Designing a minibinder against Tlr1173

The target was Tlr1173, a protein from cyanobacteria (Cyanophyceae), or possibly one domain of it. The site lay mostly on beta strands, where charged side chains stood among hydrophobic ones.

Target sequence: MRHVNHTFLVDGGRWLLKGTWLEANQEPIPVTGRILVSYGQDDWFSMAAKITFADQVKPELLLQSRGKVELDEQVFTYVLQHSLLGRLEGEGWITPHAIVQQFILLGDVNRCTGFEHYWQLDANHYTLLSGIHNNHRLKHLLEATLERV

Starting binder, a helical design of 80 residues: MSKIEELLKLQDEVYDAEYSIVKELIKNGKIKADSKEEEDKAAISLDYDELPKLLTEKQAKKLNKLQSKFKKLAFEILDE

Backbone model:
């Protein structure tokens, strides 16, 4: 059995997100956010997050996901309810220094997909790069840091 | 009981309710799962918007109420 001792999904906790939202031909928008990760029975996890845009024009993002970690394989699967995108289904891999995820929007004929890459700096800090594609075209990016609080 | 303890309790209740439904759907032949792994995927993939088509109204209301309670508490904790 492999021991995974650095992923924020397994250790859980509260995290503060600070970062920048990027779209083509738009000024970068600072964002802040809060994330709650709870690890439950049978290697299930839940995540809730709220991301607020500094311009106060874009609606805040509300995220809620649940999934299951397969620790022996260092992989997990999850579903995510995203206030902007709808219902997403995804999978992830856990490496010694990173958590790599990709996801698809269920029922979307335009092939909305995305990714999230978490890079661990230490036990209480990650960097995050995430992005969304629509019809294989990159639509936006989020670049952020996460700090355990 | 702290809010975190209450959240974990609700998470377990949602988990148990989702698995109970998956086992019933397998027993009734509405889905097929031949392993624990396949049962897990079915539970993760439950579509709450489709539940009224698969369950009695009473069963669907019970699960939706429990999930809504869990969601509300999670976001209350985030706002602290």
């Amino acid at each position: 059995m492999r021991h995974v001792n650095h992923t924020f999904l397994v250790d859980g906790g509260r995290w503060l997100l600070k970062g920048t939202w990027l779209e083509a031909n738009q000024e970068p928008i600072p964002v802040t956010g809060r994330i709650l990760v709870s690890y439950g029975q049978d290697d299930w996890f839940s995540m809730a997050a709220k991301i607020t845009f500094a311009d106060q024009v874009k609606p805040e993002l509300l995220l809620q996901s649940r999934g299951k970690v397969e620790l022996d394989e260092q992989v997990f699967t999850y579903v995510l309810q995203h206030s902007l995108l709808g219902r997403l289904e995804g999978e992830g891999w856990i490496t010694p220094h990173a958590i790599v995820q990709q996801f698809i929007l269920l029922g979307d004929v335009n092939r909305c997909t995305g990714f999230e890459h978490y890079w661990q700096l230490d036990a209480n800090h990650y960097t995050l790069l995430s992005g969304i594609h629509n019809n294989h075209r990159l639509k936006h990016l989020l670049e952020a840091t996460l700090e355990r609080v | 009981m702290s809010k975190i303890e209450e959240l974990l309790k609700l998470q377990d209740e949602v988990y148990d309710a989702e698995y109970s439904i998956v086992k019933e759907l397998i027993k009734n032949g509405k889905i097929k799962a031949d392993s624990k792994e396949e049962e897990d995927k079915a539970a993760i993939s439950l579509d709450y918007d489709e539940l009224p088509k698969l369950l009695t109204e009473k069963q669907a209301k019970k699960l939706n109420k429990l999930q809504s309670k869990f969601k509300k508490l999670a976001f209350e904790i985030l706002d602290e």

All structures and binding outcomes described here were computed predictions, not measurements. Each candidate was made from the working design, the best one so far, and compared with it.

The first candidate carried D47Y, at a binder loop aspartate that rested against target R87. Its predicted binding was far weaker than that of the starting design. The tyrosine made a backbone hydrogen bond to R87, but binder I44, S45 and L46 lost backbone bonds to target R66 or R87. The ring probably displaced this stretch of the binder.

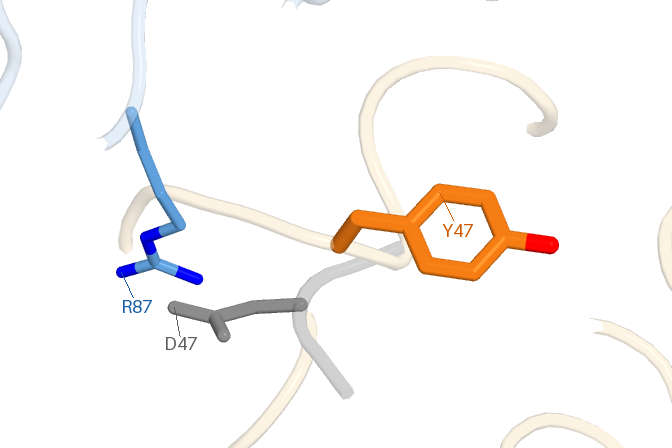
D47Y beside target R87, with the old side chain gray, the new one orange and the target blue. Dashes in these pictures mark polar contacts in a single prediction; only those that persist from model to model count as bonds in the text.

The next candidate combined E18R, D40L and L78E. Binder E18 and D40 had formed salt bridges with target R66 and K68, while L78, in helix 4, lay against target R34, I35, L36, A48 and A49. The predicted verdict was a large loss, with no reliable placement of the binder. Repulsion between arginines and a charge in a largely hydrophobic patch were both plausible causes, but could not be separated.

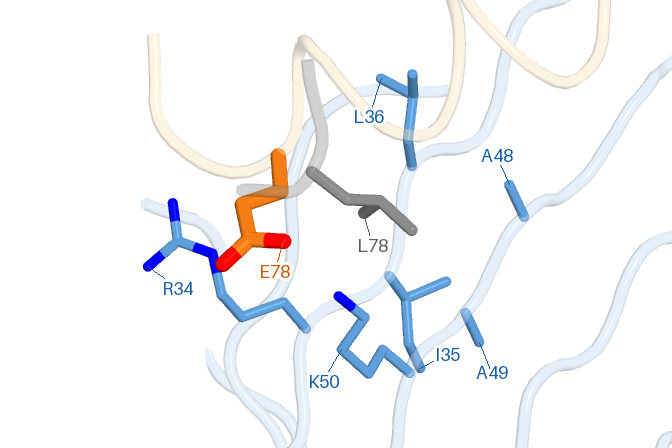
L78E, overlaid on the earlier design's pose, near target R34 to L36 and A48 to K50.

Q11I, Y15L and D79E came together. In helix 1, Q11 had hydrogen-bonded to target S38 and S46, and Y15 had touched target Q41, D42 and W44; in helix 4, D79 had paired with target K50. The set was predicted to disfavor complex formation strongly. No dependable bound structure emerged, although removing two hydrogen-bonding side chains from helix 1 may have contributed.

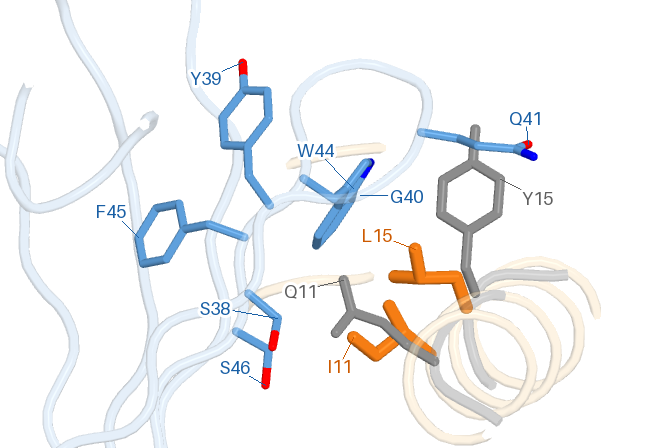
Q11I and Y15L near target S38, Q41, W44 and S46.

Another candidate joined Q11N and L78Y to L46Y, at a loop residue whose backbone bonded to target R66 and R87. Its computed binding was much weaker, and its position too uncertain to assign contacts. Asparagine may have been too short for the target serines, or tyrosine too large for the leucine's patch.

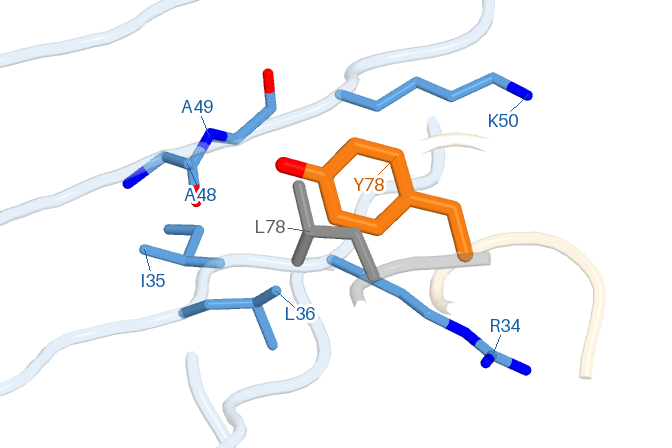
L78Y near target R34 to L36 and A48 to K50.

D40Q neutralized a helix 2 aspartate that paired with target K68 but also lay near the target's acidic D42 and E70. The prediction was a loss. Glutamine leaned on target W44 and K68 without the salt bridge, and binder A43 lost contact with W44. These costs apparently outweighed any relief from repulsion.

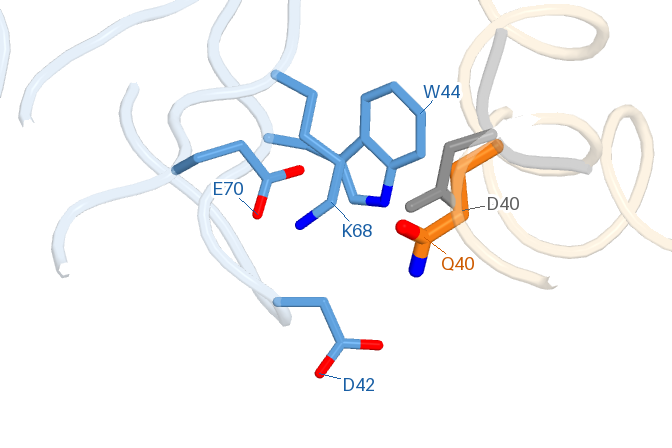
D40Q among target D42, W44, K68 and E70.

K71Y replaced a helix 4 lysine that lay against target Q64. In the model, this disfavored complex formation. The tyrosine kept that contact, reached target A48 and hydrogen-bonded to the backbone of target S65, while binder I44 lost touch with target V79. The contacts did not clearly explain the decline.

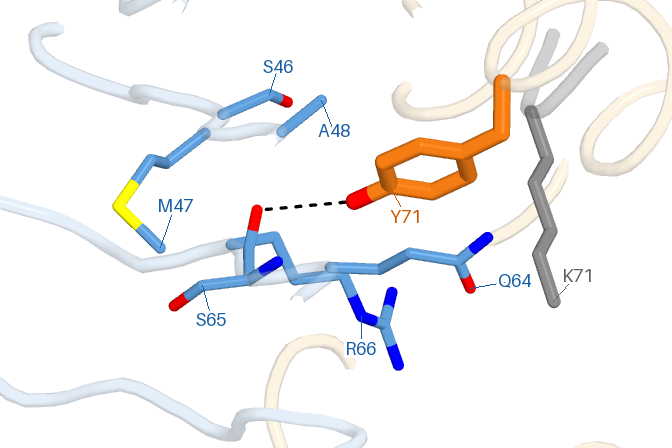
K71Y near target A48, Q64 and S65.

Y15K changed the helix 1 tyrosine that touched target Q41 and W44 and hydrogen-bonded to target D42. Predicted binding was stronger, and this candidate became the working design. Lysine formed a salt bridge with D42 and still lay against W44, to which binder Y19 gained a hydrogen bond. It probably suited the spot by offering a positive tip to the acid and a hydrocarbon stem to the ring.

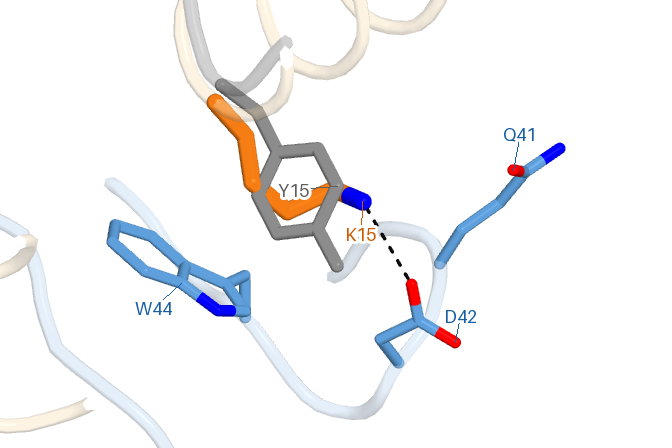
Y15K beside target Q41, D42 and W44.

With K15 in place, E18P changed the helix 1 glutamate that paired with target R66. The computed verdict was a loss. Proline made no lasting contact with the target, although binder D47 took up a salt bridge with R66. The missing glutamate, proline's tendency to disrupt helices, or both could have been responsible.

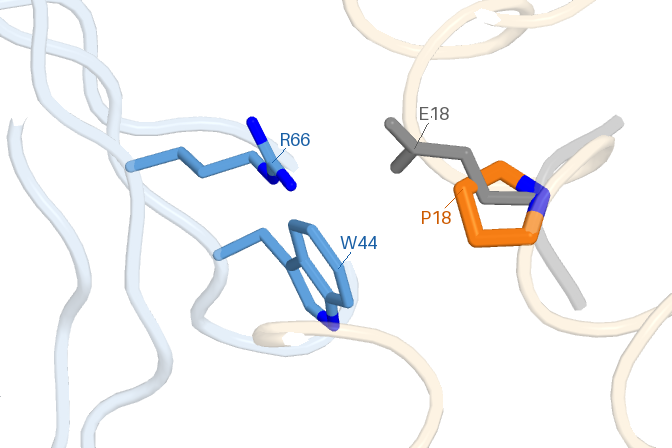
E18P near target W44 and R66.

A43F enlarged a helix 2 alanine that sat against target W44. The change was predicted to hinder complex formation severely. Phenylalanine touched both W44 and target R66, but binder Y19 lost its hydrogen bond to the former and binder I44 its backbone bond to the latter. There was probably too little room for a ring.

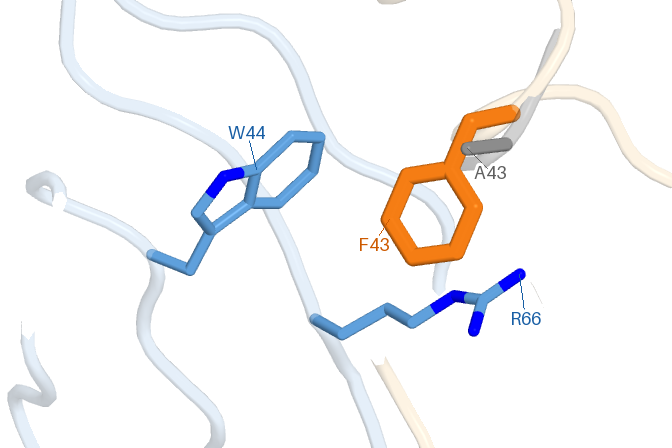
A43F beside target W44 and R66.

D47Y was then tried in the K15 design, where the aspartate still rested on target R87. Modelled binding was far weaker than that of the working design. The tyrosine again made a backbone bond to R87, and binder I44 again lost its bond to target R66, suggesting the same local distortion.

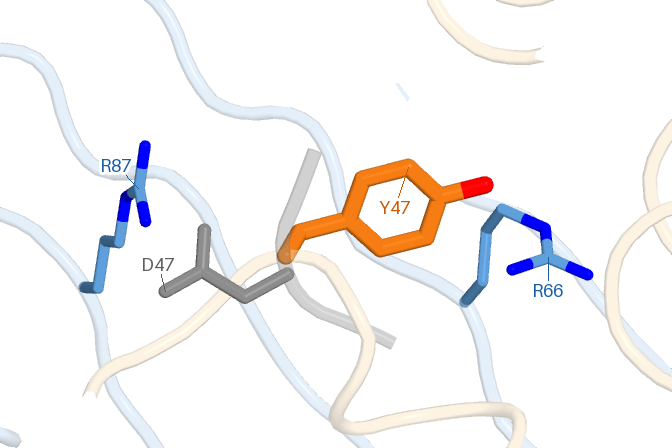
D47Y near target R66 and R87.

The next candidate combined D47Y with K15Y and E18F, replacing the helix 1 partners of target D42 and R66. The predicted result was a large loss. Binder Y15 recovered its original contacts, and F18 and Y47 both pressed against target R66, but two salt bridges and the backbone bond from binder I44 were gone. Aromatic packing seemed a poor substitute, though no single change could be blamed.

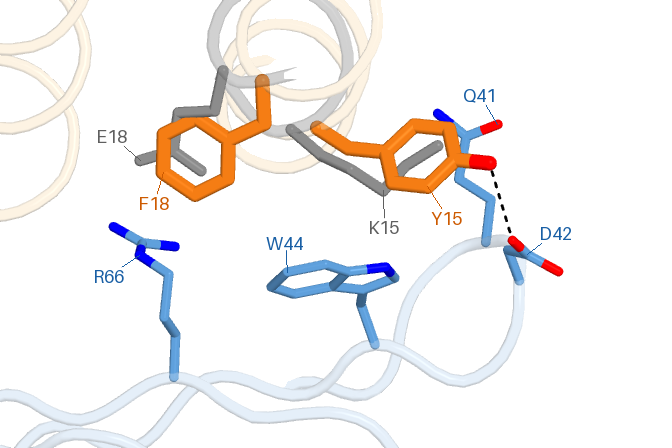
K15Y and E18F near target Q41, D42, W44 and R66.

L8N, Y48F and L78F followed. Binder L8, in helix 1, had touched target S38, loop residue Y48 had only grazed target R66, and L78 had occupied the patch around target L36. Together the changes were expected to disfavor binding strongly. Asparagine hydrogen-bonded to S38, F48 reached target V79, R87 and L106, and F78 kept the leucine's partners. However, binder I44 lost its bond to R66 and its contact with target Y78, which may have mattered more.

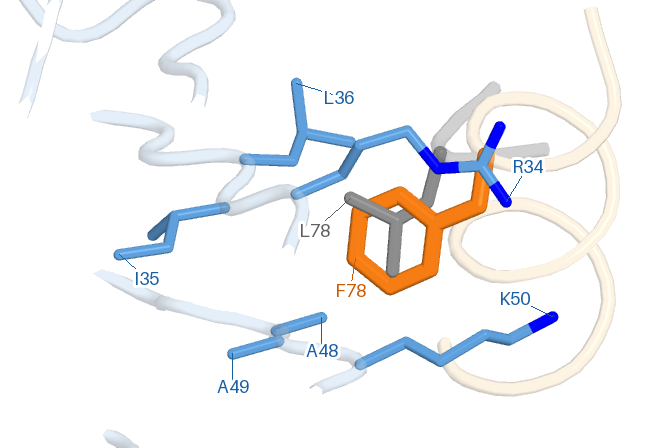
L78F against target R34 to L36 and A48 to K50.

L78Q alone put a polar side chain in place of that same helix 4 leucine. Its predicted binding was weaker. Glutamine hydrogen-bonded to the backbone of target R34 and A48 but no longer packed against target L36, A48 or K50. The new bonds apparently did not repay the lost hydrophobic contact.

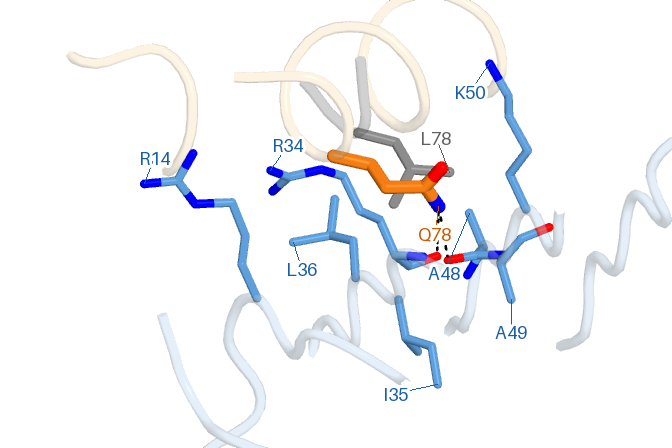
L78Q near target R34, L36, A48 and K50.

S45K, F70H and K71T were made together. In helix 2, S45 had hydrogen-bonded to target R87 and E89; in helix 4, F70 had touched target S46 and K71 had bonded to target Q64. The computed verdict was a gain, and all three changes joined K15 in the working design. Binder K45 lay against target V79 and formed a salt bridge with E89, H70 made only glancing contact, and T71 kept the bond to Q64. Binder D47 also paired with target R66, and Y48 settled onto V79. The lysine's charge pair was a plausible cause, but no candidate isolated it.

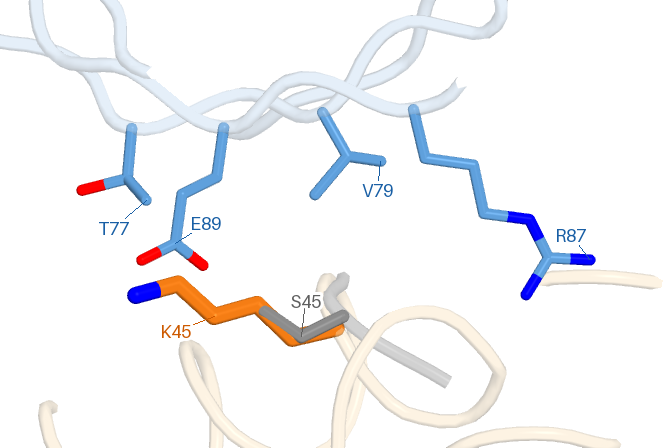
S45K near target T77, V79, R87 and E89.

Y48N shortened the loop tyrosine, which now touched target V79, L80, R87 and L106 and bonded to the backbone of target Q81. In the prediction, complex formation was essentially unaffected, and the working design kept its tyrosine. Asparagine retained most of the packing and bonded instead to the backbone of target L88, so the ring appeared dispensable.

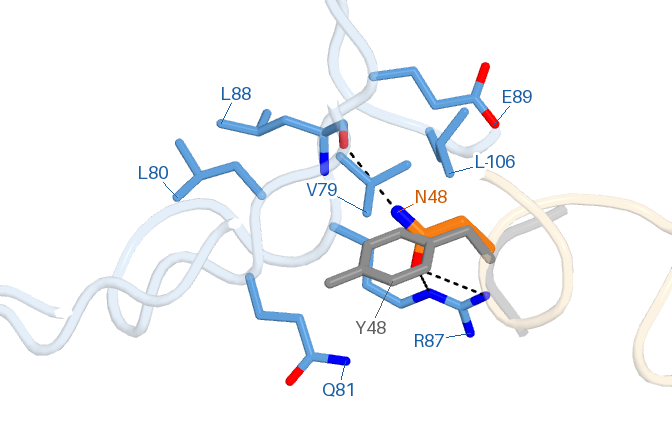
Y48N among target V79, Q81, R87, L88 and L106.

K15Y, Y48F and P52A changed the lysine paired with target D42, the same loop tyrosine, and a helix 3 proline with no stable target contact. This candidate's modelled binding was weaker. Binder Y15 touched target W44 and bonded to the backbone of target F45 but left D42, F48 lost the bond to target Q81, and A52 remained uninvolved. Loss of the salt bridge was a likely contributor, given the earlier result for Y15K alone.

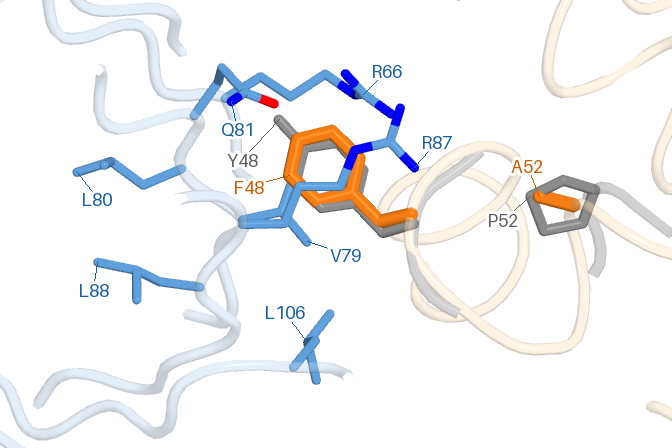
Y48F and P52A with target R66, V79, Q81, R87 and L106.

The best design overall carried Y15K, S45K, F70H and K71T. It was predicted to bind far better than the starting design, with a confidently modelled interface.

Final binder sequence: MSKIEELLKLQDEVKDAEYSIVKELIKNGKIKADSKEEEDKAAIKLDYDELPKLLTEKQAKKLNKLQSKHTKLAFEILDE

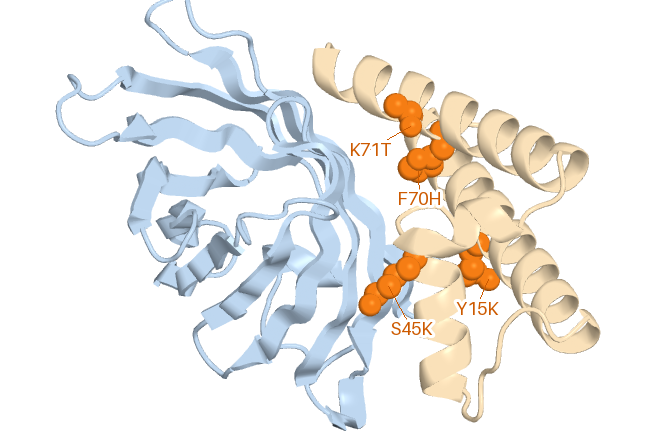
The whole final complex, with the target pale blue, the binder pale orange and the changed side chains as orange spheres.

The predictions favored a binder that met this target's charges with opposite ones. The clearest case was lysine at binder position 15, facing target D42 and W44. The best design also placed K45 against target E89, E18 and D47 against target R66, and D40 beside target K68. Binder Q11 and Y19 supplied hydrogen bonds, while D79 and E80 paired with target K50 and R14, though none of these four was changed alone. For packing, the favored arrangement had a small residue at binder position 43, I44 against target W44 and V79, and leucine at 78; position 48 accepted either tyrosine or asparagine.

The predictions argued against aromatic residues at binder positions 43 and 47, tyrosine at 71, proline at 18 and polar replacements at 78. They also favored preserving the backbone hydrogen bond between binder I44 and target R66: every candidate seen to lose it was predicted to bind far worse, whatever new contacts it made.